Editing a minibinder against a Bacteroides glycosyltransferase family 2 protein

Target sequence: MIKISIITVCYNSKAYIEQTIKSVLAQTYENIEYIVIDGGSTDGTIDIINRYRKDITIFISEPDRNMYDAINKGMKWATGDYIAILNSDDFYLDNEVISVIADKLRGLPSYYKGLYGNLQKFTAEGYFMKRKKGIPVGFKTLLCSRKLTFVGHGTLFISQKACDEVGLYDFEQFSAAADYDYVLRLFKTFKFKYVNCDIMGFRVHEASITSSGRILEESYAVLCKNGYKNILFLERVIRYYASWSYFVLVNFRNMRKTNWRHFFNRCNYTIITVF

Starting binder sequence: MKIKDNPEKNIIELDDGIIIKKADDDDYVEIIDKKTGKKIYVFYVEDEGKFNVFYQDEETGKLIPGDGGVNAEKTLENEDIRDYIIALLYFPPL

This is the structural model for those sequences.
């Protein structure tokens, strides 16, 4: 029976942490190692976690430098065959998600070191915003997309062996984009299978809607660290075909009603601006 | 209604003073009324072929379903504008 380690990291997460914990503990899959790493919360988060302490495998509370430092702490304790990160404001979408994922992991060809799927986006108040589907992608497409457009970090289930080989999140260099860096390092060395499964709910906070500067700066540094070449034409071609592949896969039902002139004009502009 | 596409700024401009702008680092568009400066956030729901619309509450800063007085519903019912928005979402300039 596959053992799955789920790591929740939190800091002053009183508003959301209980839903996150309940979504893990309500899973029908029994072989879960649940690790909760708290960054020294002072807002009542720890009191909420303590209500569930008997069902949490490992709970550690101590100051951290950022969420990725906390993820690294959790990864050091993990003993599962696969590791998944579920942040303190996110949640699994239903009680069968981990059972479904475990079944897909058992059937996985050995050259895959994990899987990823779809997520749903919600407002902080819990209003559904949209579904975000993944697609099958490799390292080059993920590098050229300059962000985790096609691979949701919270949907990843990563073999322990892959985590051991890649190492830790680079929380010292990156405070905002260490997940993109880590996923790039994983995909550079290993293959991950896309599964059409809605795994988790991702909360979009108003602060993330209104701020963008640090993530953009860190994203460039991540690209340079992971072998980005300044070849703008090839990058644009790869992003063009990735955009078309994604559009086709997620808009299949609506394509007959589409005015294609607008899409081709946008695509031509993207290609032309390389020249 | 005339539609002016500005791919360099990732913007679509309409004759009635409405601007449609792709978010820089996320998969939504903003519809902005130039006269009032009010804006809404528009998410495309691929499975249903529909838009979910949110405004930011002035007092709390929270995202609430609805148009917040921008009156975007007739804009989003226009098939050409709908297809321009979807093209913005999937084919932004680099």
């Amino acid at each position: 029976m596959i053992k799955i380690s789920i790591i929740t990291v939190c800091y002053n997460s009183k508003a959301y942490i209980e839903q996150t914990i309940k979504s893990v503990l309500a899973q029908t899959y029994e072989n879960i190692e649940y690790i909760v790493i708290d960054g020294g919360s002072t807002d009542g988060t720890i009191d909420i976690i303590n209500r569930y302490r008997k069902d949490i495998t490992i709970f550690i509370s101590e100051p951290d430098r950022n969420m990725y430092d906390a993820i690294n702490k959790g990864m050091k304790w993990a003993t599962g065959d696969y590791i998944a990160i579920l942040n303190s404001d996110d949640f699994y979408l239903d009680n069968e998600v981990i059972s479904v994922i475990a079944d897909k992991l058992r059937g996985l060809p050995s050259y895959y070191k994990g899987l990823y799927g779809n997520l749903q986006k919600f407002t902080a108040e819990g209003y559904f915003m949209k579904r975000k589907k993944g697609i099958p992608v490799g390292f080059k497409t993920l590098l050229c997309s300059r962000k985790l457009t096609f691979v949701g970090h919270g949907t990843l289930f990563i073999s322990q062996k892959a985590c051991d080989e890649v190492g830790l999140y680079d929380f010292e260099q990156f405070s905002a984009a260490a997940d993109y860096d880590y996923v790039l390092r994983l995909f550079k060395t290993f293959k991950f299978k896309y599964v059409n499964c809605d795994i988790m709910g991702f909360r979009v906070h108003e602060a993330s809607i209104t701020s963008s500067g640090r993530i953009l700066e860190e994203s460039y540094a991540v690209l340079c660290k992971n072998g980005y070449k300044n070849i703008l034409f090839l990058e644009r071609v790869i992003r063009y075909y990735a955009s078309w592949s994604y559009f086709v896969l997620v808009n299949f039902r609506n394509m007959r009603k589409t005015n294609w002139r607008h899409f081709f004009n946008r695509c031509n502009y993207t290609i032309i601006t390389v020249f | 209604m005339k539609i002016k596409d500005n791919p360099e700024k990732n913007i679509i401009e309409l004759d009635d003073g409405i601007i449609i702008k792709k978010a820089d680092d996320d998969d939504y568009v903003e519809i902005i009324d130039k006269k009032t400066g009010k804006k809404i956030y528009v998410f495309y729901v691929e499975d249903e072929g529909k838009f979910n619309v949110f405004y930011q509450d002035e007092e709390t800063g929270k995202l609430i379903p609805g148009d917040g007085g921008v009156n975007a519903e007739k804009t989003l019912e226009n098939e050409d504008i709908r297809d321009y928005i979807i093209a913005l979402l999937y084919f932004p300039p680099l």

All structures and effects on binding described here are computed predictions, not measurements.

1. What does Y84R do in the binder's second helix, where Tyr84 rests against the target's His262? Prediction: Computed binding goes up, and this design becomes the current lead. Arg84 still lies against His262, while the binder's Glu79 and Asp83 gain contacts with the target's Arg256. The benefit may be indirect, since the edited position keeps the same partner.

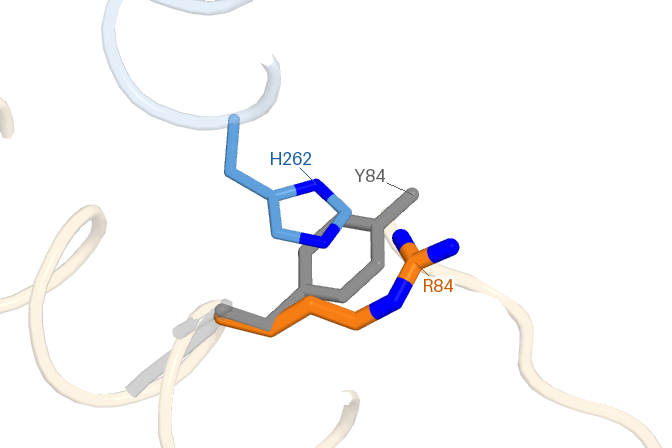
Y84R beside the target's His262, with the old side chain in gray, the new one in orange and the target in blue. Here and below, any dashes link polar atoms that lie close in one sampled model; the description keeps to bonds found in a majority of the models.

2. Binder loop residue Glu46 forms a salt bridge with the target's Lys130 and touches Val250 and Asn251, while the binder's terminal Leu94 meets the target's Arg236 and Thr270. How does E46M/L94D fare? Prediction: The calculation disfavors it. Met46 adds contact with the target's Tyr246 and Phe247 but gives up the salt bridge, and Asp94 only grazes the target. Either loss could be responsible.

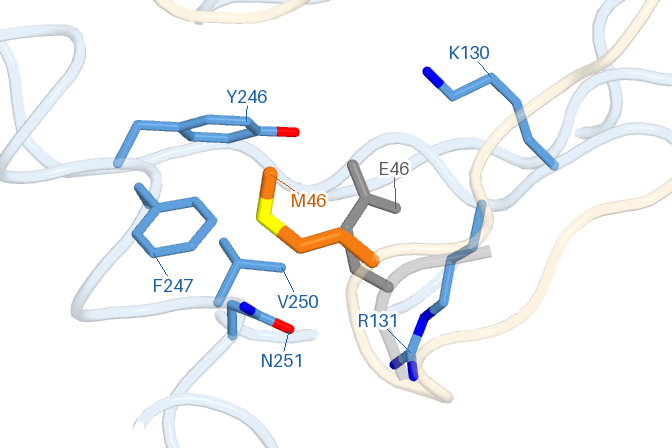
E46M among the target's Lys130, Tyr246, Phe247, Val250 and Asn251.

3. What if E46F alone replaces the binder's glutamate between the target's Lys130, Val250 and Asn251? Prediction: Computed binding goes down. Phe46 lies against the target's Arg131, Lys133 and Val250 and keeps a backbone hydrogen bond to Asn254. The ring probably cannot replace glutamate's combination of charge pairing with Lys130 and packing against Asn251.

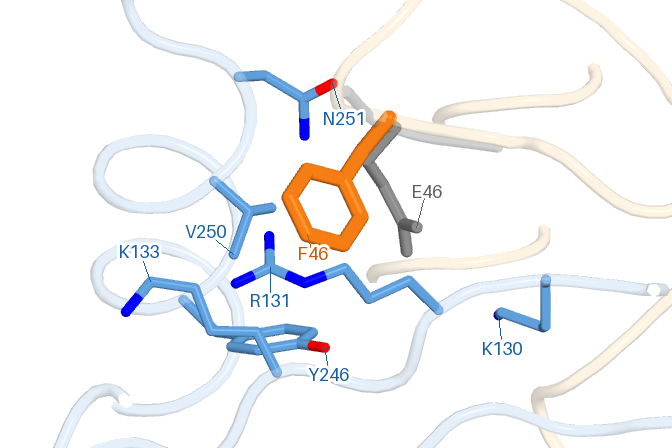
E46F with the target's Lys130, Arg131, Lys133, Val250 and Asn251.

4. E46D/D83K shortens that same glutamate and reverses the charge of binder helix residue Asp83, which pairs with the target's Arg256 and hydrogen-bonds to Thr258 and Asn259. What follows? Prediction: The predicted effect is negative. The binder shifts on the target, and Lys83 is left with only glancing contacts. Asp46 still pairs with the target's Lys130 but loses Val250, Asn251 and Asn254, suggesting that reach matters as well as charge, though this design cannot separate the edits.

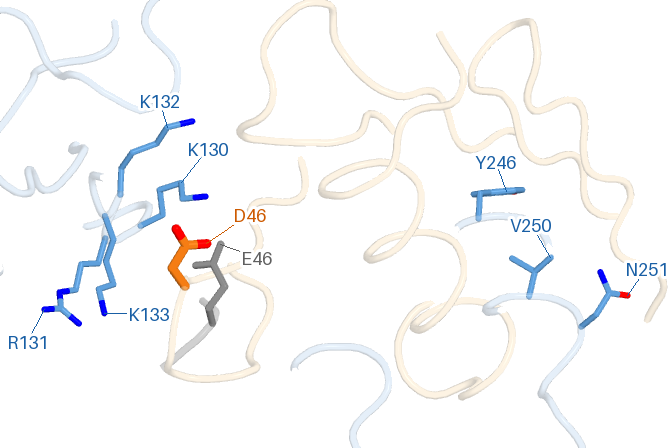
E46D near the target's Lys130, Val250 and Asn251.

5. Binder loop residue Asp47 forms a salt bridge with the target's Arg131, and Gln56, on the binder's fifth strand, just brushes the target's Glu206. What comes of D47Y/Q56F? Prediction: Computed binding stays about level, and neither edit is kept. Tyr47 trades the salt bridge for contact with the target's Arg253, while Phe56 settles against the target's Glu206, Ile209 and Thr210. New packing may offset the lost charge pair.

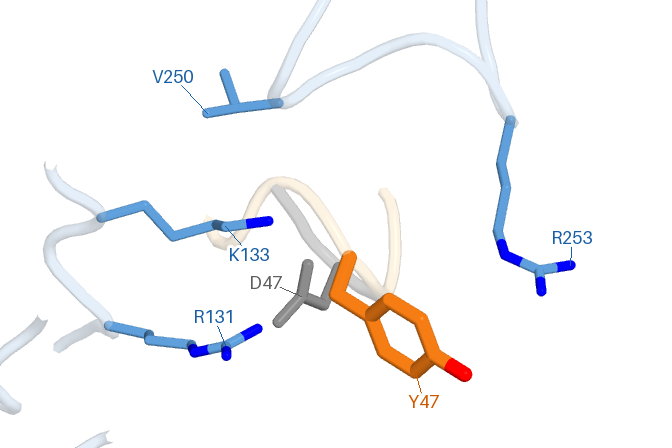
D47Y with the target's Arg131 and Arg253.

6. Tyr90, in the binder's second helix, nestles against the target's Tyr246, Phe247 and Val250 and hydrogen-bonds to Asn251. What happens with E46L/Y90I, which also replaces the acid paired with the target's Lys130? Prediction: This design is strongly disfavored by the calculation. Leu46 packs against the target without a salt bridge, and Ile90 retains only Phe247. Losing both the charge and the broad, hydrogen-bonding ring probably explains the drop, though each edit's share is unknown.

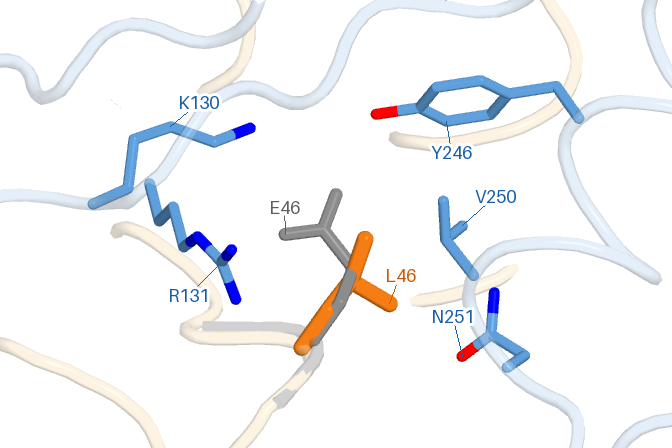
E46L beside the target's Lys130, Tyr246, Val250 and Asn251.

7. Does D80Y matter in the binder's second helix, where Asp80 hydrogen-bonds to the target's His262? Prediction: Modelled binding is essentially unchanged, so the current lead stands. Tyr80 leans on the target's His262 and Ile272, and the binder's N-terminus makes backbone hydrogen bonds with the target's Ile272 and Val274. Contacts lost at the target's Arg266 and Tyr269 may cancel these gains.

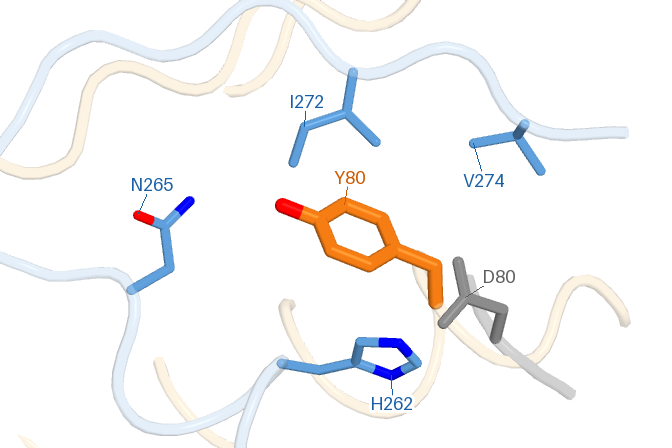
D80Y with the target's His262, Asn265, Ile272 and Val274.

8. How does D83K behave alone, removing the binder's acid from beside the target's Arg256, Thr258 and Asn259? Prediction: The predicted effect is roughly neutral, and the edit is dropped. Lys83 still touches Thr258 and Asn259, without the salt bridge or hydrogen bonds. Those bonds seem dispensable, which points to E46D as the likelier liability in design 4.

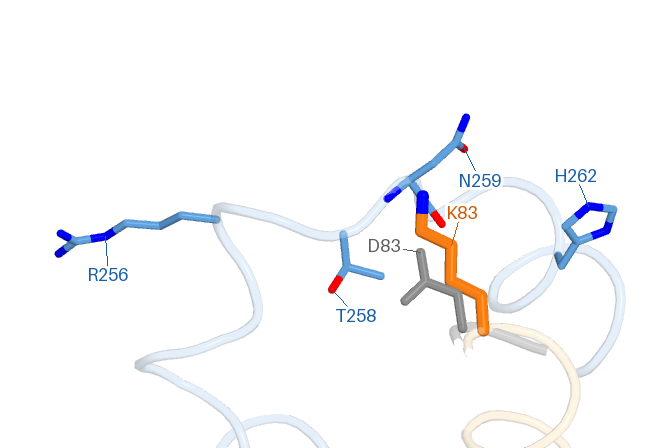
D83K near the target's Arg256, Thr258 and Asn259.

9. What about D47E/Q56L, which lengthens the binder's acid facing the target's Arg131 and replaces the glutamine skimming the target's Glu206? Prediction: The calculation favors the pair, and both join Y84R in the current lead. Glu47 preserves the salt bridge, Leu56 rests against Glu206, and the binder's Leu63 gains a backbone hydrogen bond to Glu206. Unlike design 5, this adds packing while keeping the charge pair, a plausible reason for the gain, though neither edit is tested alone.

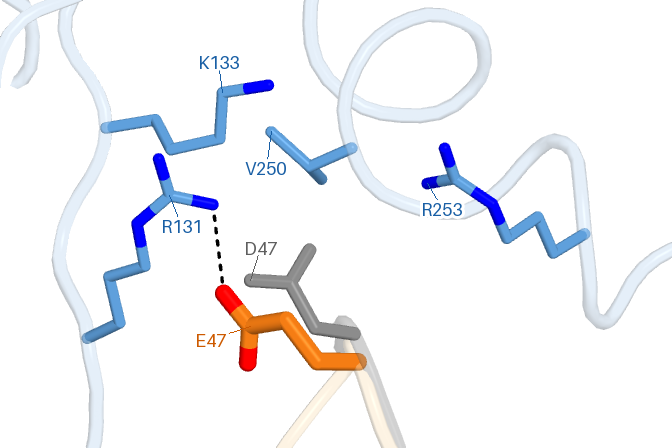
D47E with the target's Arg131, Lys133, Val250 and Arg253.

10. Ile64, on the binder's sixth strand, has no lasting contact with the target, and Pro93, in the binder's tail, hardly reaches the target's Arg266. What does I64K/P93A bring? Prediction: Computed binding is improved, and the current lead takes both edits. Lys64 forms a salt bridge with the target's Glu125, taking over from the binder's Lys62, while Ala93 remains peripheral. A better-placed charge or a more flexible tail might help, but the contacts do not settle which.

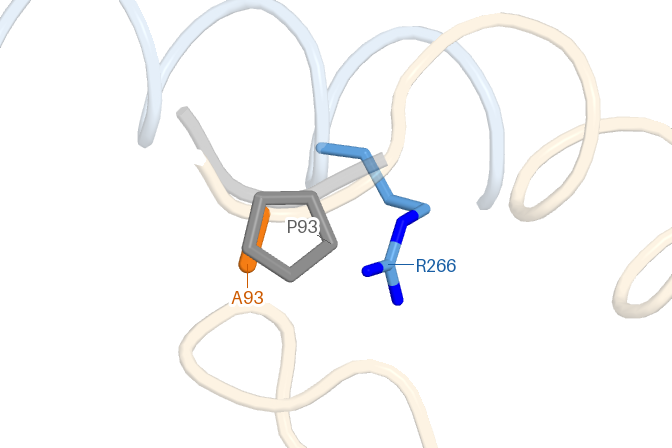
P93A beside the target's Arg266.

11. The binder's Asp83 touches the target's Thr258 and Asn259, and binder loop residue Phe91 sits among the target's Ser243, Trp244, Phe263 and Cys267. How does D83N/F91L compare? Prediction: The calculation shows no real preference, so neither edit is retained. Asn83 keeps the same neighbors, and Leu91 fits against the target's Tyr240, Trp244, Phe263 and Arg266. This largely aromatic patch appears to accept another sizable hydrophobic side chain.

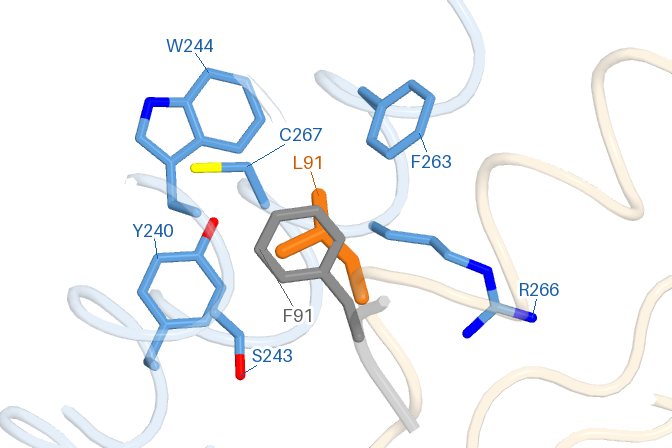
F91L among the target's Tyr240, Ser243, Trp244, Phe263, Arg266 and Cys267.

12. On the binder's fourth strand, Tyr44 hydrogen-bonds to the target's Asn251 and, through its backbone, to the target's Lys130. What is the effect of Y44S? Prediction: Modelled binding is reduced. Ser44 loses both bonds and only brushes Lys130. Serine retains a hydroxyl but is probably too short to carry it to Asn251.

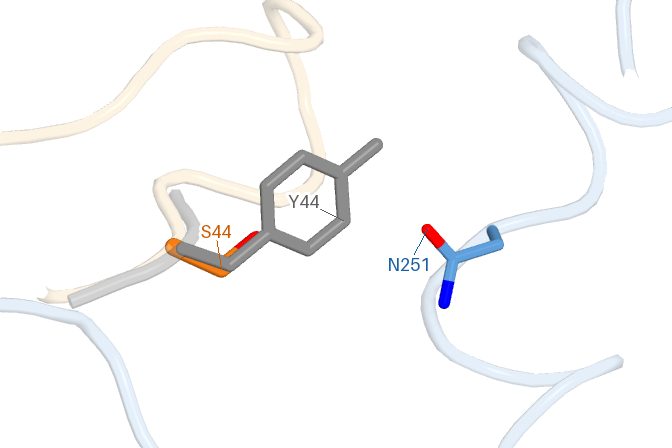
Y44S with the target's Asn251.

13. What does E46D do by itself, shortening the binder residue that contacts the target's Lys130, Val250, Asn251 and Asn254? Prediction: Computed binding falls sharply. The binder cannot be placed reliably, so no new contacts can be described. Since aspartate keeps the charge, glutamate's extra length is probably important. Why the drop is milder alongside D83K remains unexplained.

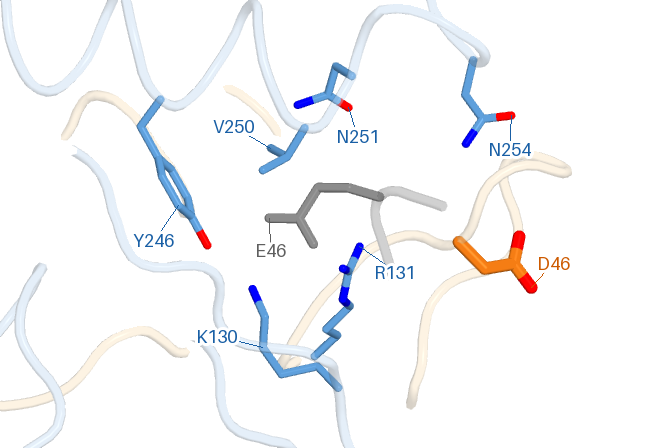
E46D laid onto the earlier design's pose, near the target's Lys130, Val250, Asn251 and Asn254.

14. Binder loop residue Glu48 makes only faint contact with the target's Asn254. What happens when E48Q removes its charge? Prediction: Expected binding is about the same, and the current lead is retained. Gln48 is just as marginal to the interface, suggesting that this charge contributes little.

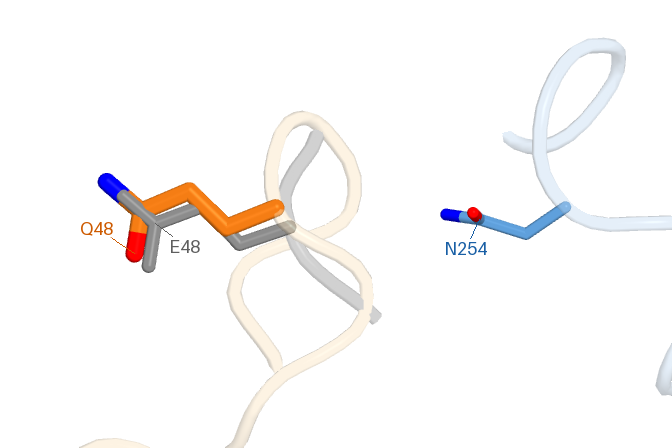
E48Q beside the target's Asn254.

The best design overall is design 10, carrying D47E/Q56L/I64K/Y84R/P93A. Its predicted binding is far better than that of the starting binder, and its interface is modelled with confidence.

Final binder sequence: MKIKDNPEKNIIELDDGIIIKKADDDDYVEIIDKKTGKKIYVFYVEEEGKFNVFYLDEETGKLKPGDGGVNAEKTLENEDIRDRIIALLYFPAL

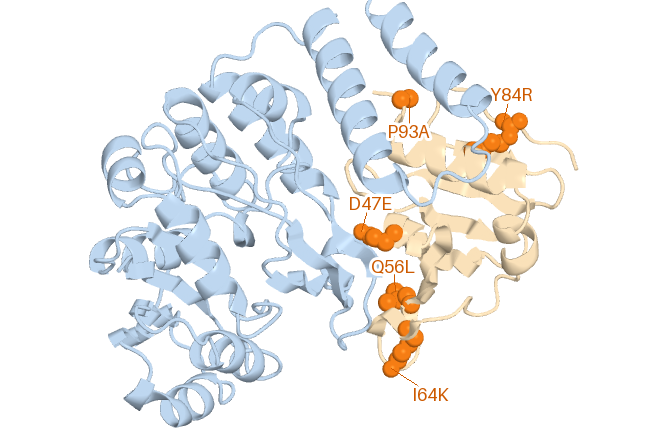
The final complex, with the target in pale blue, the binder in pale orange and side chains that differ from the start as orange spheres.

What does this target want from a binder? The predictions favor glutamate at binder position 46, with the charge to pair with the target's Lys130 and the length to reach Val250 and Asn251. They also favor the binder's Tyr44 and probably Tyr90, both hydrogen-bonded to the target's Asn251, although Tyr90 is changed only alongside another edit. Binder position 91 appears to suit phenylalanine or leucine against the target's Trp244 and Phe263.

Around this core, the predictions favor arginine at binder position 84, beside the target's His262. Paired edits also support an acid at 47 facing the target's Arg131, leucine at 56 against its Glu206, and lysine at 64 near its Glu125, together with alanine at 93. Binder positions 48, 80 and 83 tolerate the replacements tried. The changes to avoid, by these predictions, are shortening Glu46, making it hydrophobic, or trimming the tyrosines that reach the target's Asn251.